Side-chain swaps in a nanobody against an Oligoflexus thioredoxin family protein

A tyrosine stands out on a helix near the C-terminus of the target, a thioredoxin family protein from Oligoflexus. Around it lie two helical arginines, a largely hydrophobic strand and a lysine-rich tail.

Target sequence: MKNVLLFFCLAGCASTSTETIPVSAYKPGSLPGRPTIYMFSADQCEACREAKPFLEHEAQRRGGRVVIVDADDDRIMRRLGYGSLPVFRFVKPGAPDLVLRGWDKERFVRAYDYFDDKKVKAR

Starting nanobody: QVQLQESGGGLVQAGGSLRLSCAASGNIFSLETMGWYRQAPGKERELVASIFGGWSTNYADSVKGRFTISRDNAKNTVYLQMNSLKPEDTAVYYCAASELEIIGPDFNQEDLYQYWGQGTQVTVSS

Modelled complex:
Amino acid sequence: MKNVLLFFCLAGCASTSTETIPVSAYKPGSLPGRPTIYMFSADQCEACREAKPFLEHEAQRRGGRVVIVDADDDRIMRRLGYGSLPVFRFVKPGAPDLVLRGWDKERFVRAYDYFDDKKVKAR
Amino acid sequence: QVQLQESGGGLVQAGGSLRLSCAASGNIFSLETMGWYRQAPGKERELVASIFGGWSTNYADSVKGRFTISRDNAKNTVYLQMNSLKPEDTAVYYCAASELEIIGPDFNQEDLYQYWGQGTQVTVSS
């Protein structure tokens, strides 16, 4: 199975370069070359369908890369500790990984703001 | 939106035990990480123990084997059992929490915690 990054360079480049991989291809601890948000998702997950376009919009605004991880293997998902969907994992060089479980727009924005700044300080 | 309330502090003789509690209230949602920090007079605040990712735990070296963090999810409460207390354990103990699980280096960085309690004094007499 290959991860394919789709590029449309016309006026139709309407969203982020979103990649979908199976959970079996997900490698915890690997460092992407740029800020990356992994969303663990499944087709039957209503919250995931709501979350995905919001995540893609926010990532485009902020220069982040989105990878959708298809939760197609329950054993792997249990081993990761991701029993309910969606799960977001925020990864970038020089910072700890941040994991947000569940979908709530305001919680997601707070998490992403924190990820961008790597700190949550009053400034 | 979330409030943390510590209890269980006090005065205790060296070698004794205390159990701290921290109850979360307010707009209750999943708090992925909860923990205890302490600040002794004239020192920086430091991580004592944290519990995250289900039941994964981390401890400062100075308290390993003596302190145990635990969590009761039904009560949204985290506990710190402190045994074999020493005068150097004297400090204000703060409960801290985050909506996020924090993985990798710098997990001790207090700026990663969103919510903080008011603190409870623990004093260990020699």

Residues are numbered sequentially along each chain, without an antibody numbering scheme. All structures and outcomes here are computed predictions, not measurements.

At the start, the binder's CDR3 loop pairs with the target strand through backbone hydrogen bonds to Asp97 and Val99. Binder Leu100 and Leu112 rest against the tyrosine, Tyr114, while acidic binder residues meet target Arg101, Arg107, Arg110 and Lys121. Each trial modifies the best design so far, called the reference, and is compared with it.

Trial 1. The CDR3 swap p.Leu112Pro ranks about level with the reference. Proline, like leucine, lies against target Tyr114 and hydrogen-bonds to it through the backbone, so little changes. The starting design remains the reference.

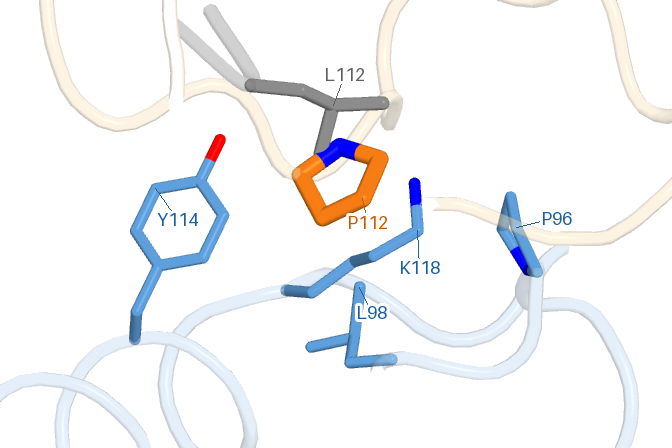
The p.Leu112Pro swap, with the old side chain gray, the new one orange, and target Pro96, Leu98, Tyr114 and Lys118 blue. The close-ups each come from a single predicted structure, whose polar contacts are dashed; only those that persist from model to model count as bonds in the text.

Trial 2. With p.Asp111Arg in CDR3, predicted affinity rises sharply. The aspartate has a salt bridge to target Lys121 and a backbone hydrogen bond to Tyr114; arginine instead pairs with target Asp117 and bonds to the Tyr114 backbone. The binder shifts, and its Leu112 loses a hydrogen bond to Tyr114 but reaches target Leu98. The long cationic side chain probably helps by finding an acidic spot in a basic region. This becomes the reference.

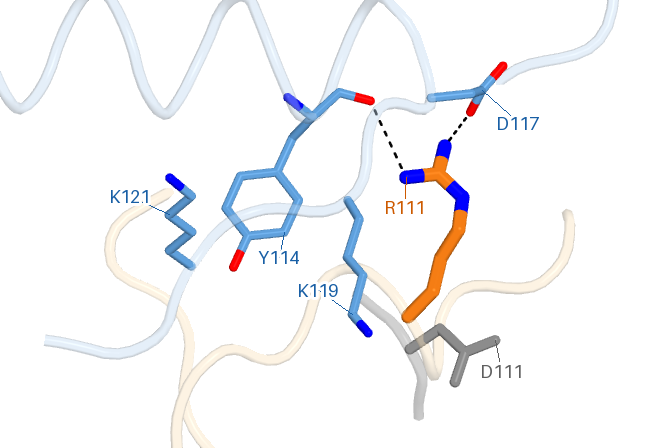
The p.Asp111Arg swap beside target Tyr114, Asp117, Lys119 and Lys121.

Trial 3. The swap p.Leu112Glu is far inferior by the score and is dropped. Packing against target Leu98 and Tyr114 gives way to a salt bridge with Lys118, the binder moves, and its Glu99 loses target Arg107. The new charge pair apparently cannot replace the nonpolar contact.

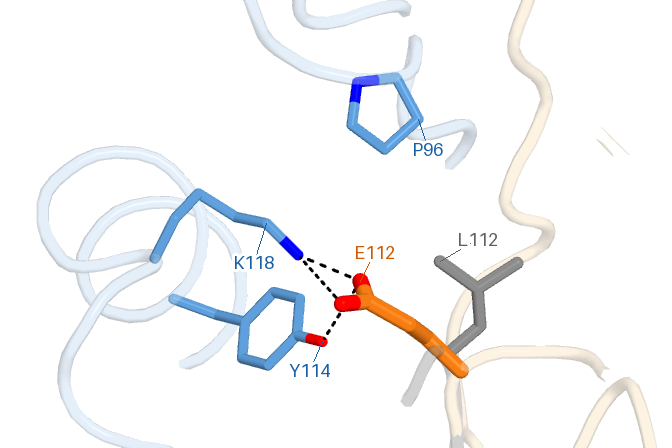
The p.Leu112Glu swap near target Pro96, Tyr114 and Lys118, with the old binder overlaid on the new pose.

Trial 4. Together, p.Glu101Asp and p.Gln109Thr in CDR3 rank better. The shorter Asp101 keeps both the backbone pairing with target Val99 and the salt bridge to Arg101. Thr109 grazes target Pro96, whereas glutamine has no lasting contact. Elsewhere, binder Ile103 settles against target Asp97, binder Asp106 pairs backbones with Arg123, and binder Phe107 reaches Ala122. Closer engagement of the tail may explain the gain, though neither swap can be credited alone. Both are carried forward.

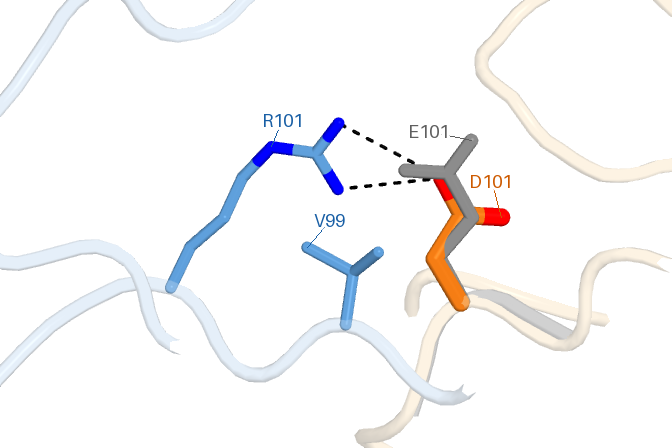
The p.Glu101Asp swap with target Val99 and Arg101.

Trial 5. Predicted affinity falls steeply with p.Leu100Arg, which is discarded. This CDR3 leucine nestles among target Leu98, Leu100, Ala111 and Tyr114, between strand and helix. The variant cannot be placed reliably, plausibly because that hydrophobic patch would bury its charge.

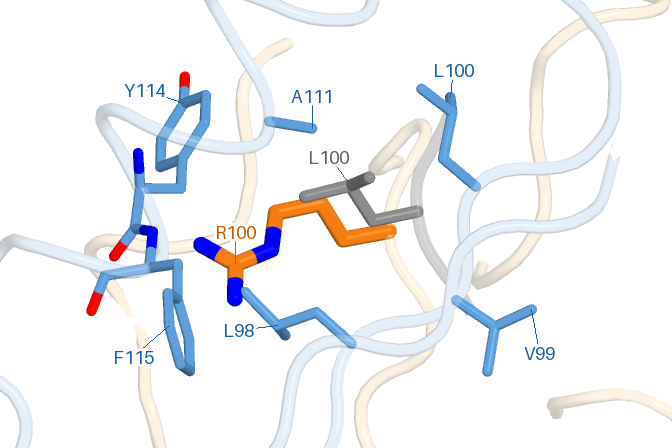
The p.Leu100Arg variant overlaid on the earlier pose, among target Leu98, Leu100, Ala111 and Tyr114.

Trial 6. The pair p.Glu32Tyr in CDR1 and p.Phe107Tyr in CDR3 ranks worse. Position 32 gives up its salt bridge to target Arg101. Binder Phe107 spans target Gly94, Ala95, Pro96, Lys121 and Ala122, but the more polar tyrosine retains only Pro96. Either loss could be responsible, and neither swap is kept.

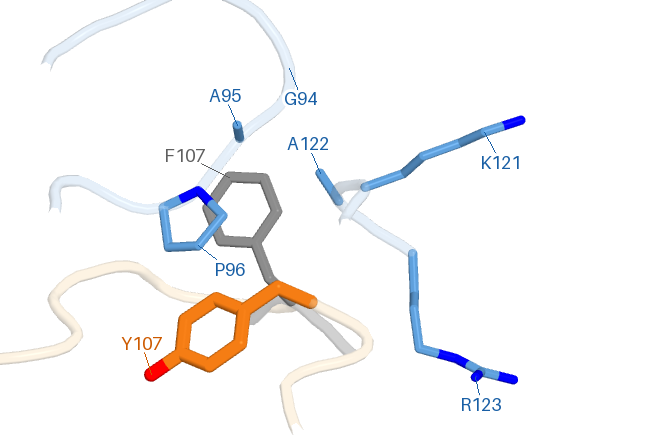
The p.Phe107Tyr swap with target Gly94 to Pro96 and Lys121 to Arg123.

Trial 7. Combining p.Glu99Asp and p.Asp106Trp in CDR3 proves greatly inferior by the score. Asp99 still bridges to target Arg107 and Arg110. Trp106 trades the backbone bond with target Arg123 for a bond to the Lys121 backbone and covers Ala95, Pro96 and Ala122. Binder Phe107 loses much of that same surface, suggesting that the bulky indole displaces its neighbor. The reference stands.

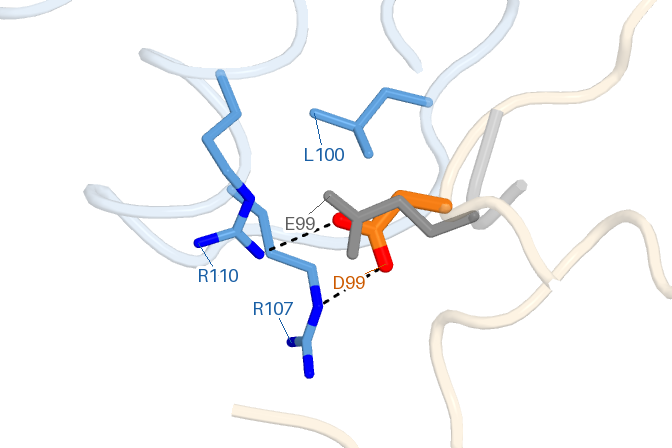
The p.Glu99Asp swap near target Leu100, Arg107 and Arg110.

Trial 8. Repeated on the current reference, p.Leu112Pro ranks far worse and is set aside. Leucine now touches target Leu98, Tyr114 and Val120, while proline reaches only Tyr114. The binder repositions, loosening the contacts of its Asp106 and Phe107. The same swap is probably neutral in trial 1 because leucine there has less to lose.

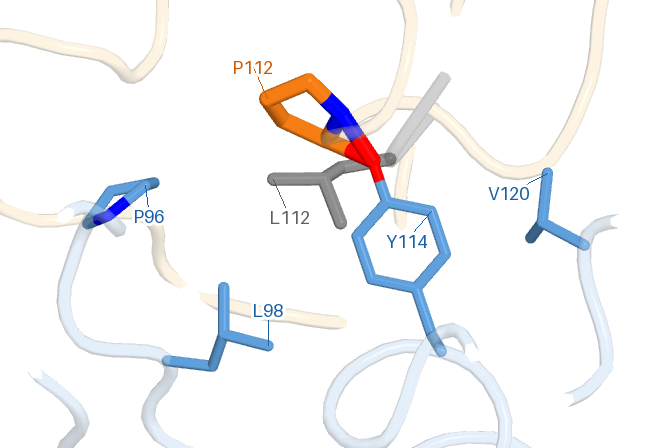
The p.Leu112Pro swap with target Pro96, Leu98, Tyr114 and Val120.

Trial 9. With p.Gly104Val and p.Asn108Tyr in CDR3, predicted affinity falls a long way. In the reference, Gly104 skims target Pro96, and Asn108 pairs backbones with target Lys121 while leaning on Arg123. The variant has no dependable modelled pose. Added bulk or lost glycine flexibility might disrupt the loop, but the two cannot be separated. Both swaps are dropped.

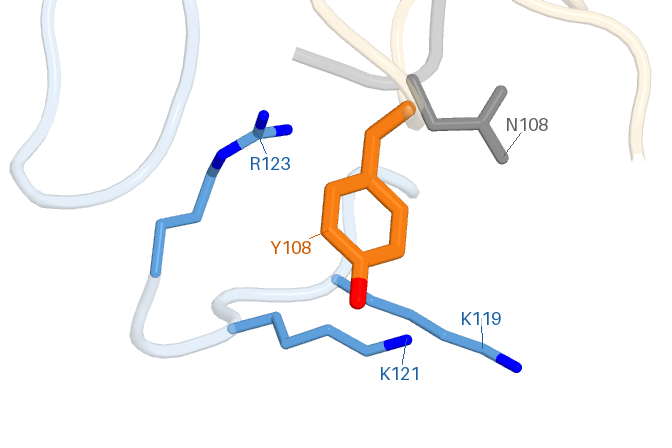
The p.Asn108Tyr swap near target Lys119, Lys121 and Arg123.

Trial 10. Alone, p.Glu99Asp is inferior by the score and is not kept. The salt bridges to target Arg107 and Arg110 survive, but packing against Arg107 goes, as do the contacts of binder Leu100 with target Leu98 and binder Asp106 with Arg123. The shorter acid may tug the loop out of place. The larger loss in trial 7 suggests that the tryptophan there adds its own cost.

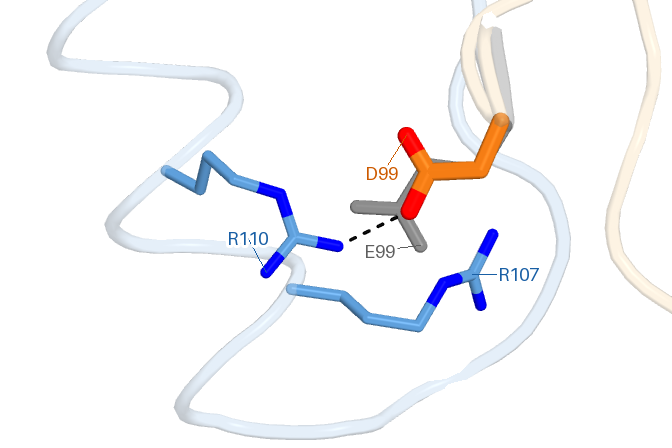
The p.Glu99Asp swap with target Arg107 and Arg110.

Trial 11. The swaps p.Glu32Arg and p.Phe107Val rank much worse. Arg32 puts a positive charge beside target Arg101 in place of a salt bridge, and the small Val107 loses the ring's hold on the target's loop and tail. Backbone bonds to target Lys121 and Arg123 also vanish. Repulsion and lost packing may both contribute; the reference is unchanged.

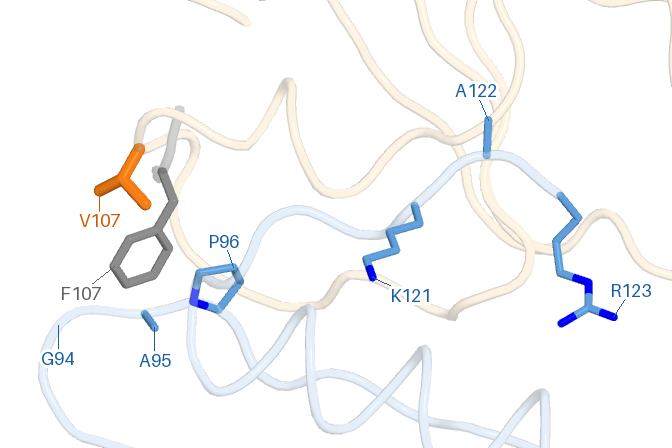
The p.Phe107Val swap with target Gly94 to Pro96 and Lys121 to Arg123.

Trial 12. Predicted affinity falls with p.Asn108Ser, so asparagine stays. Serine keeps neither the backbone bond to target Lys121 nor the contact with Arg123, and binder Asp106 and Phe107 also lose tail contacts. This side chain seems to help position the surrounding backbone.

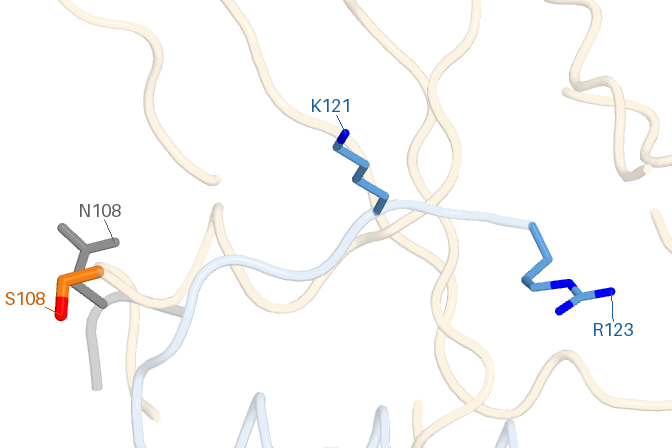
The p.Asn108Ser swap beside target Lys121 and Arg123.

Trial 13. By the score, p.Glu99Leu is far inferior, and it is discarded. Leucine cannot form glutamate's salt bridges with target Arg107 and Arg110, and no trustworthy pose emerges. The arginine pair appears to need an acidic partner.

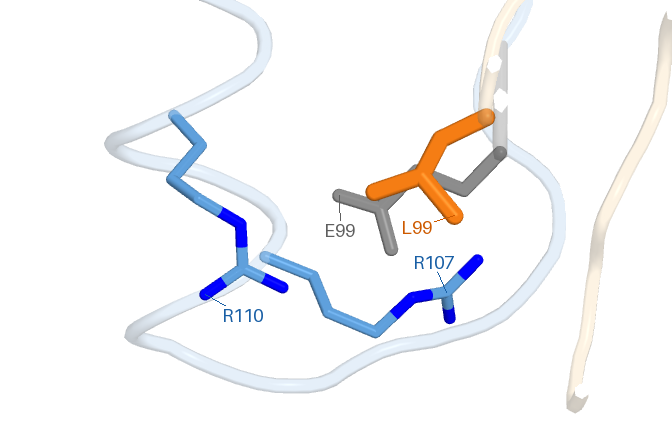
The p.Glu99Leu variant overlaid on the earlier pose, near target Arg107 and Arg110.

Trial 14. The swap p.Leu100Asn ranks far worse and is dropped. Asparagine is close to leucine in size, yet the binder's placement becomes uncertain. Taken with the arginine result, this suggests that the patch around target Leu98, Leu100 and Ala111 needs a nonpolar side chain.

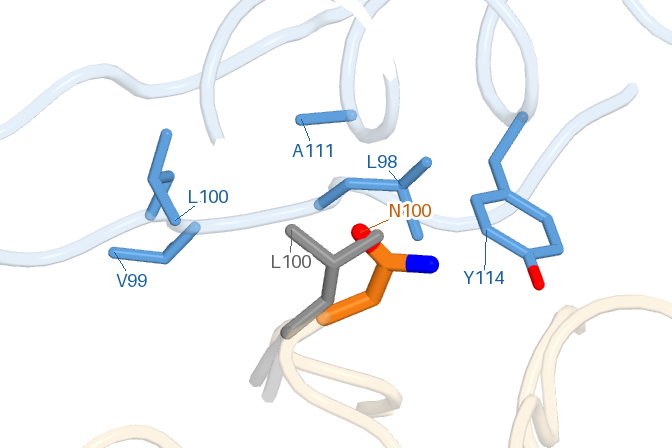
The p.Leu100Asn variant overlaid on the earlier pose, among target Leu98, Leu100, Ala111 and Tyr114.

Trial 15. With p.Asn108Asp, predicted affinity rises. Aspartate keeps the backbone bond to target Lys121 but no longer leans on Arg123, and binder Leu112 gains target Lys118. Meanwhile binder Leu100, Phe107 and Arg111 lose, respectively, packing on Tyr114, packing on Ala122 and the Asp117 salt bridge. These contacts do not explain the gain, though attraction to the basic tail might. This becomes the reference.

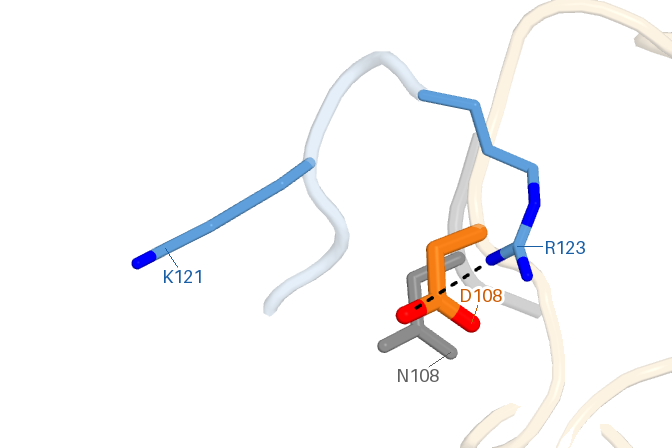
The p.Asn108Asp swap beside target Lys121 and Arg123.

Trial 16. The CDR3 swap p.Gln114Glu ranks much worse and is not adopted. Glutamine rests on target Tyr114, whereas glutamate forms a salt bridge with target Arg110. Binder Leu112 moves from target Lys118 to Tyr114, and binder Asp106 and Asp108 lose their backbone bonds to the tail. The new attraction may draw the loop away from those bonds.

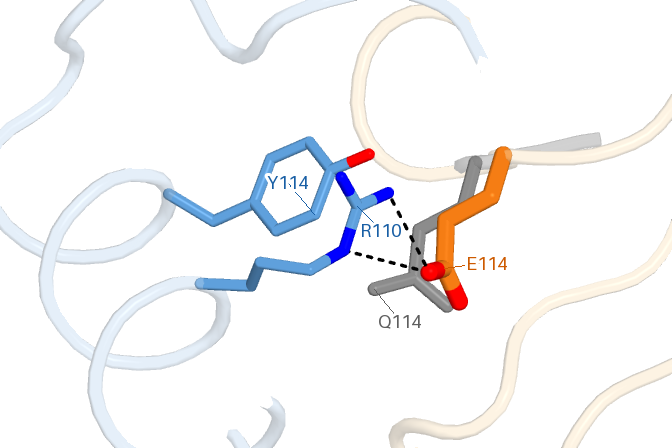
The p.Gln114Glu swap with target Arg110 and Tyr114.

The best design overall comes from trial 15. It carries p.Glu101Asp, p.Asn108Asp, p.Gln109Thr and p.Asp111Arg, ranks far better than the start, and has a confidently predicted interface.

Its sequence: QVQLQESGGGLVQAGGSLRLSCAASGNIFSLETMGWYRQAPGKERELVASIFGGWSTNYADSVKGRFTISRDNAKNTVYLQMNSLKPEDTAVYYCAASELDIIGPDFDTERLYQYWGQGTQVTVSS

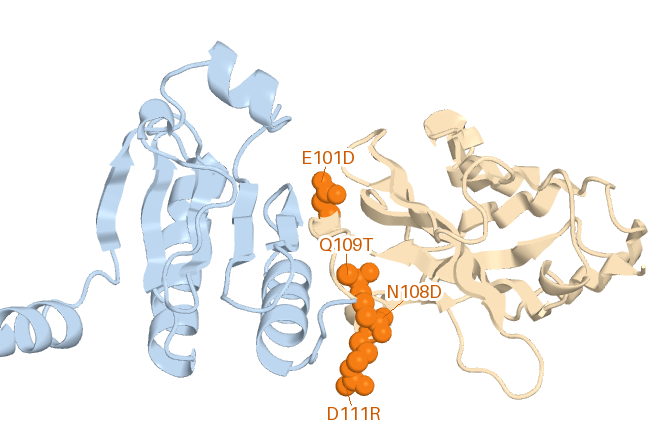
The whole final complex, with the target pale blue, the binder pale orange and the side chains changed from the start as orange spheres.

The predictions favor a CDR3 that engages the target's strand, helix and tail together. Binder position 100 needs a hydrophobic side chain such as leucine between strand and helix, followed by residues 101 to 103 running along target Asp97 to Val99. Position 99 needs an acid, preferably glutamate, for target Arg107 and Arg110, while acids at 32 and 101 suit target Arg101.

Toward the tail, the predictions favor phenylalanine at binder position 107 against target Gly94 to Pro96, and aspartates at 106 and 108 with their backbones bonded to target Arg123 and Lys121. They also favor arginine at 111, which ends up bonded to the target's Lys119 backbone, leucine at 112 against target Lys118 and Val120, and glutamine at 114 on the target's tyrosine. They disfavor polar residues at 100, a shortened or missing acid at 99, serine at 108, proline at 112 once leucine there packs broadly, and new salt bridges that come at the cost of packing or backbone pairing.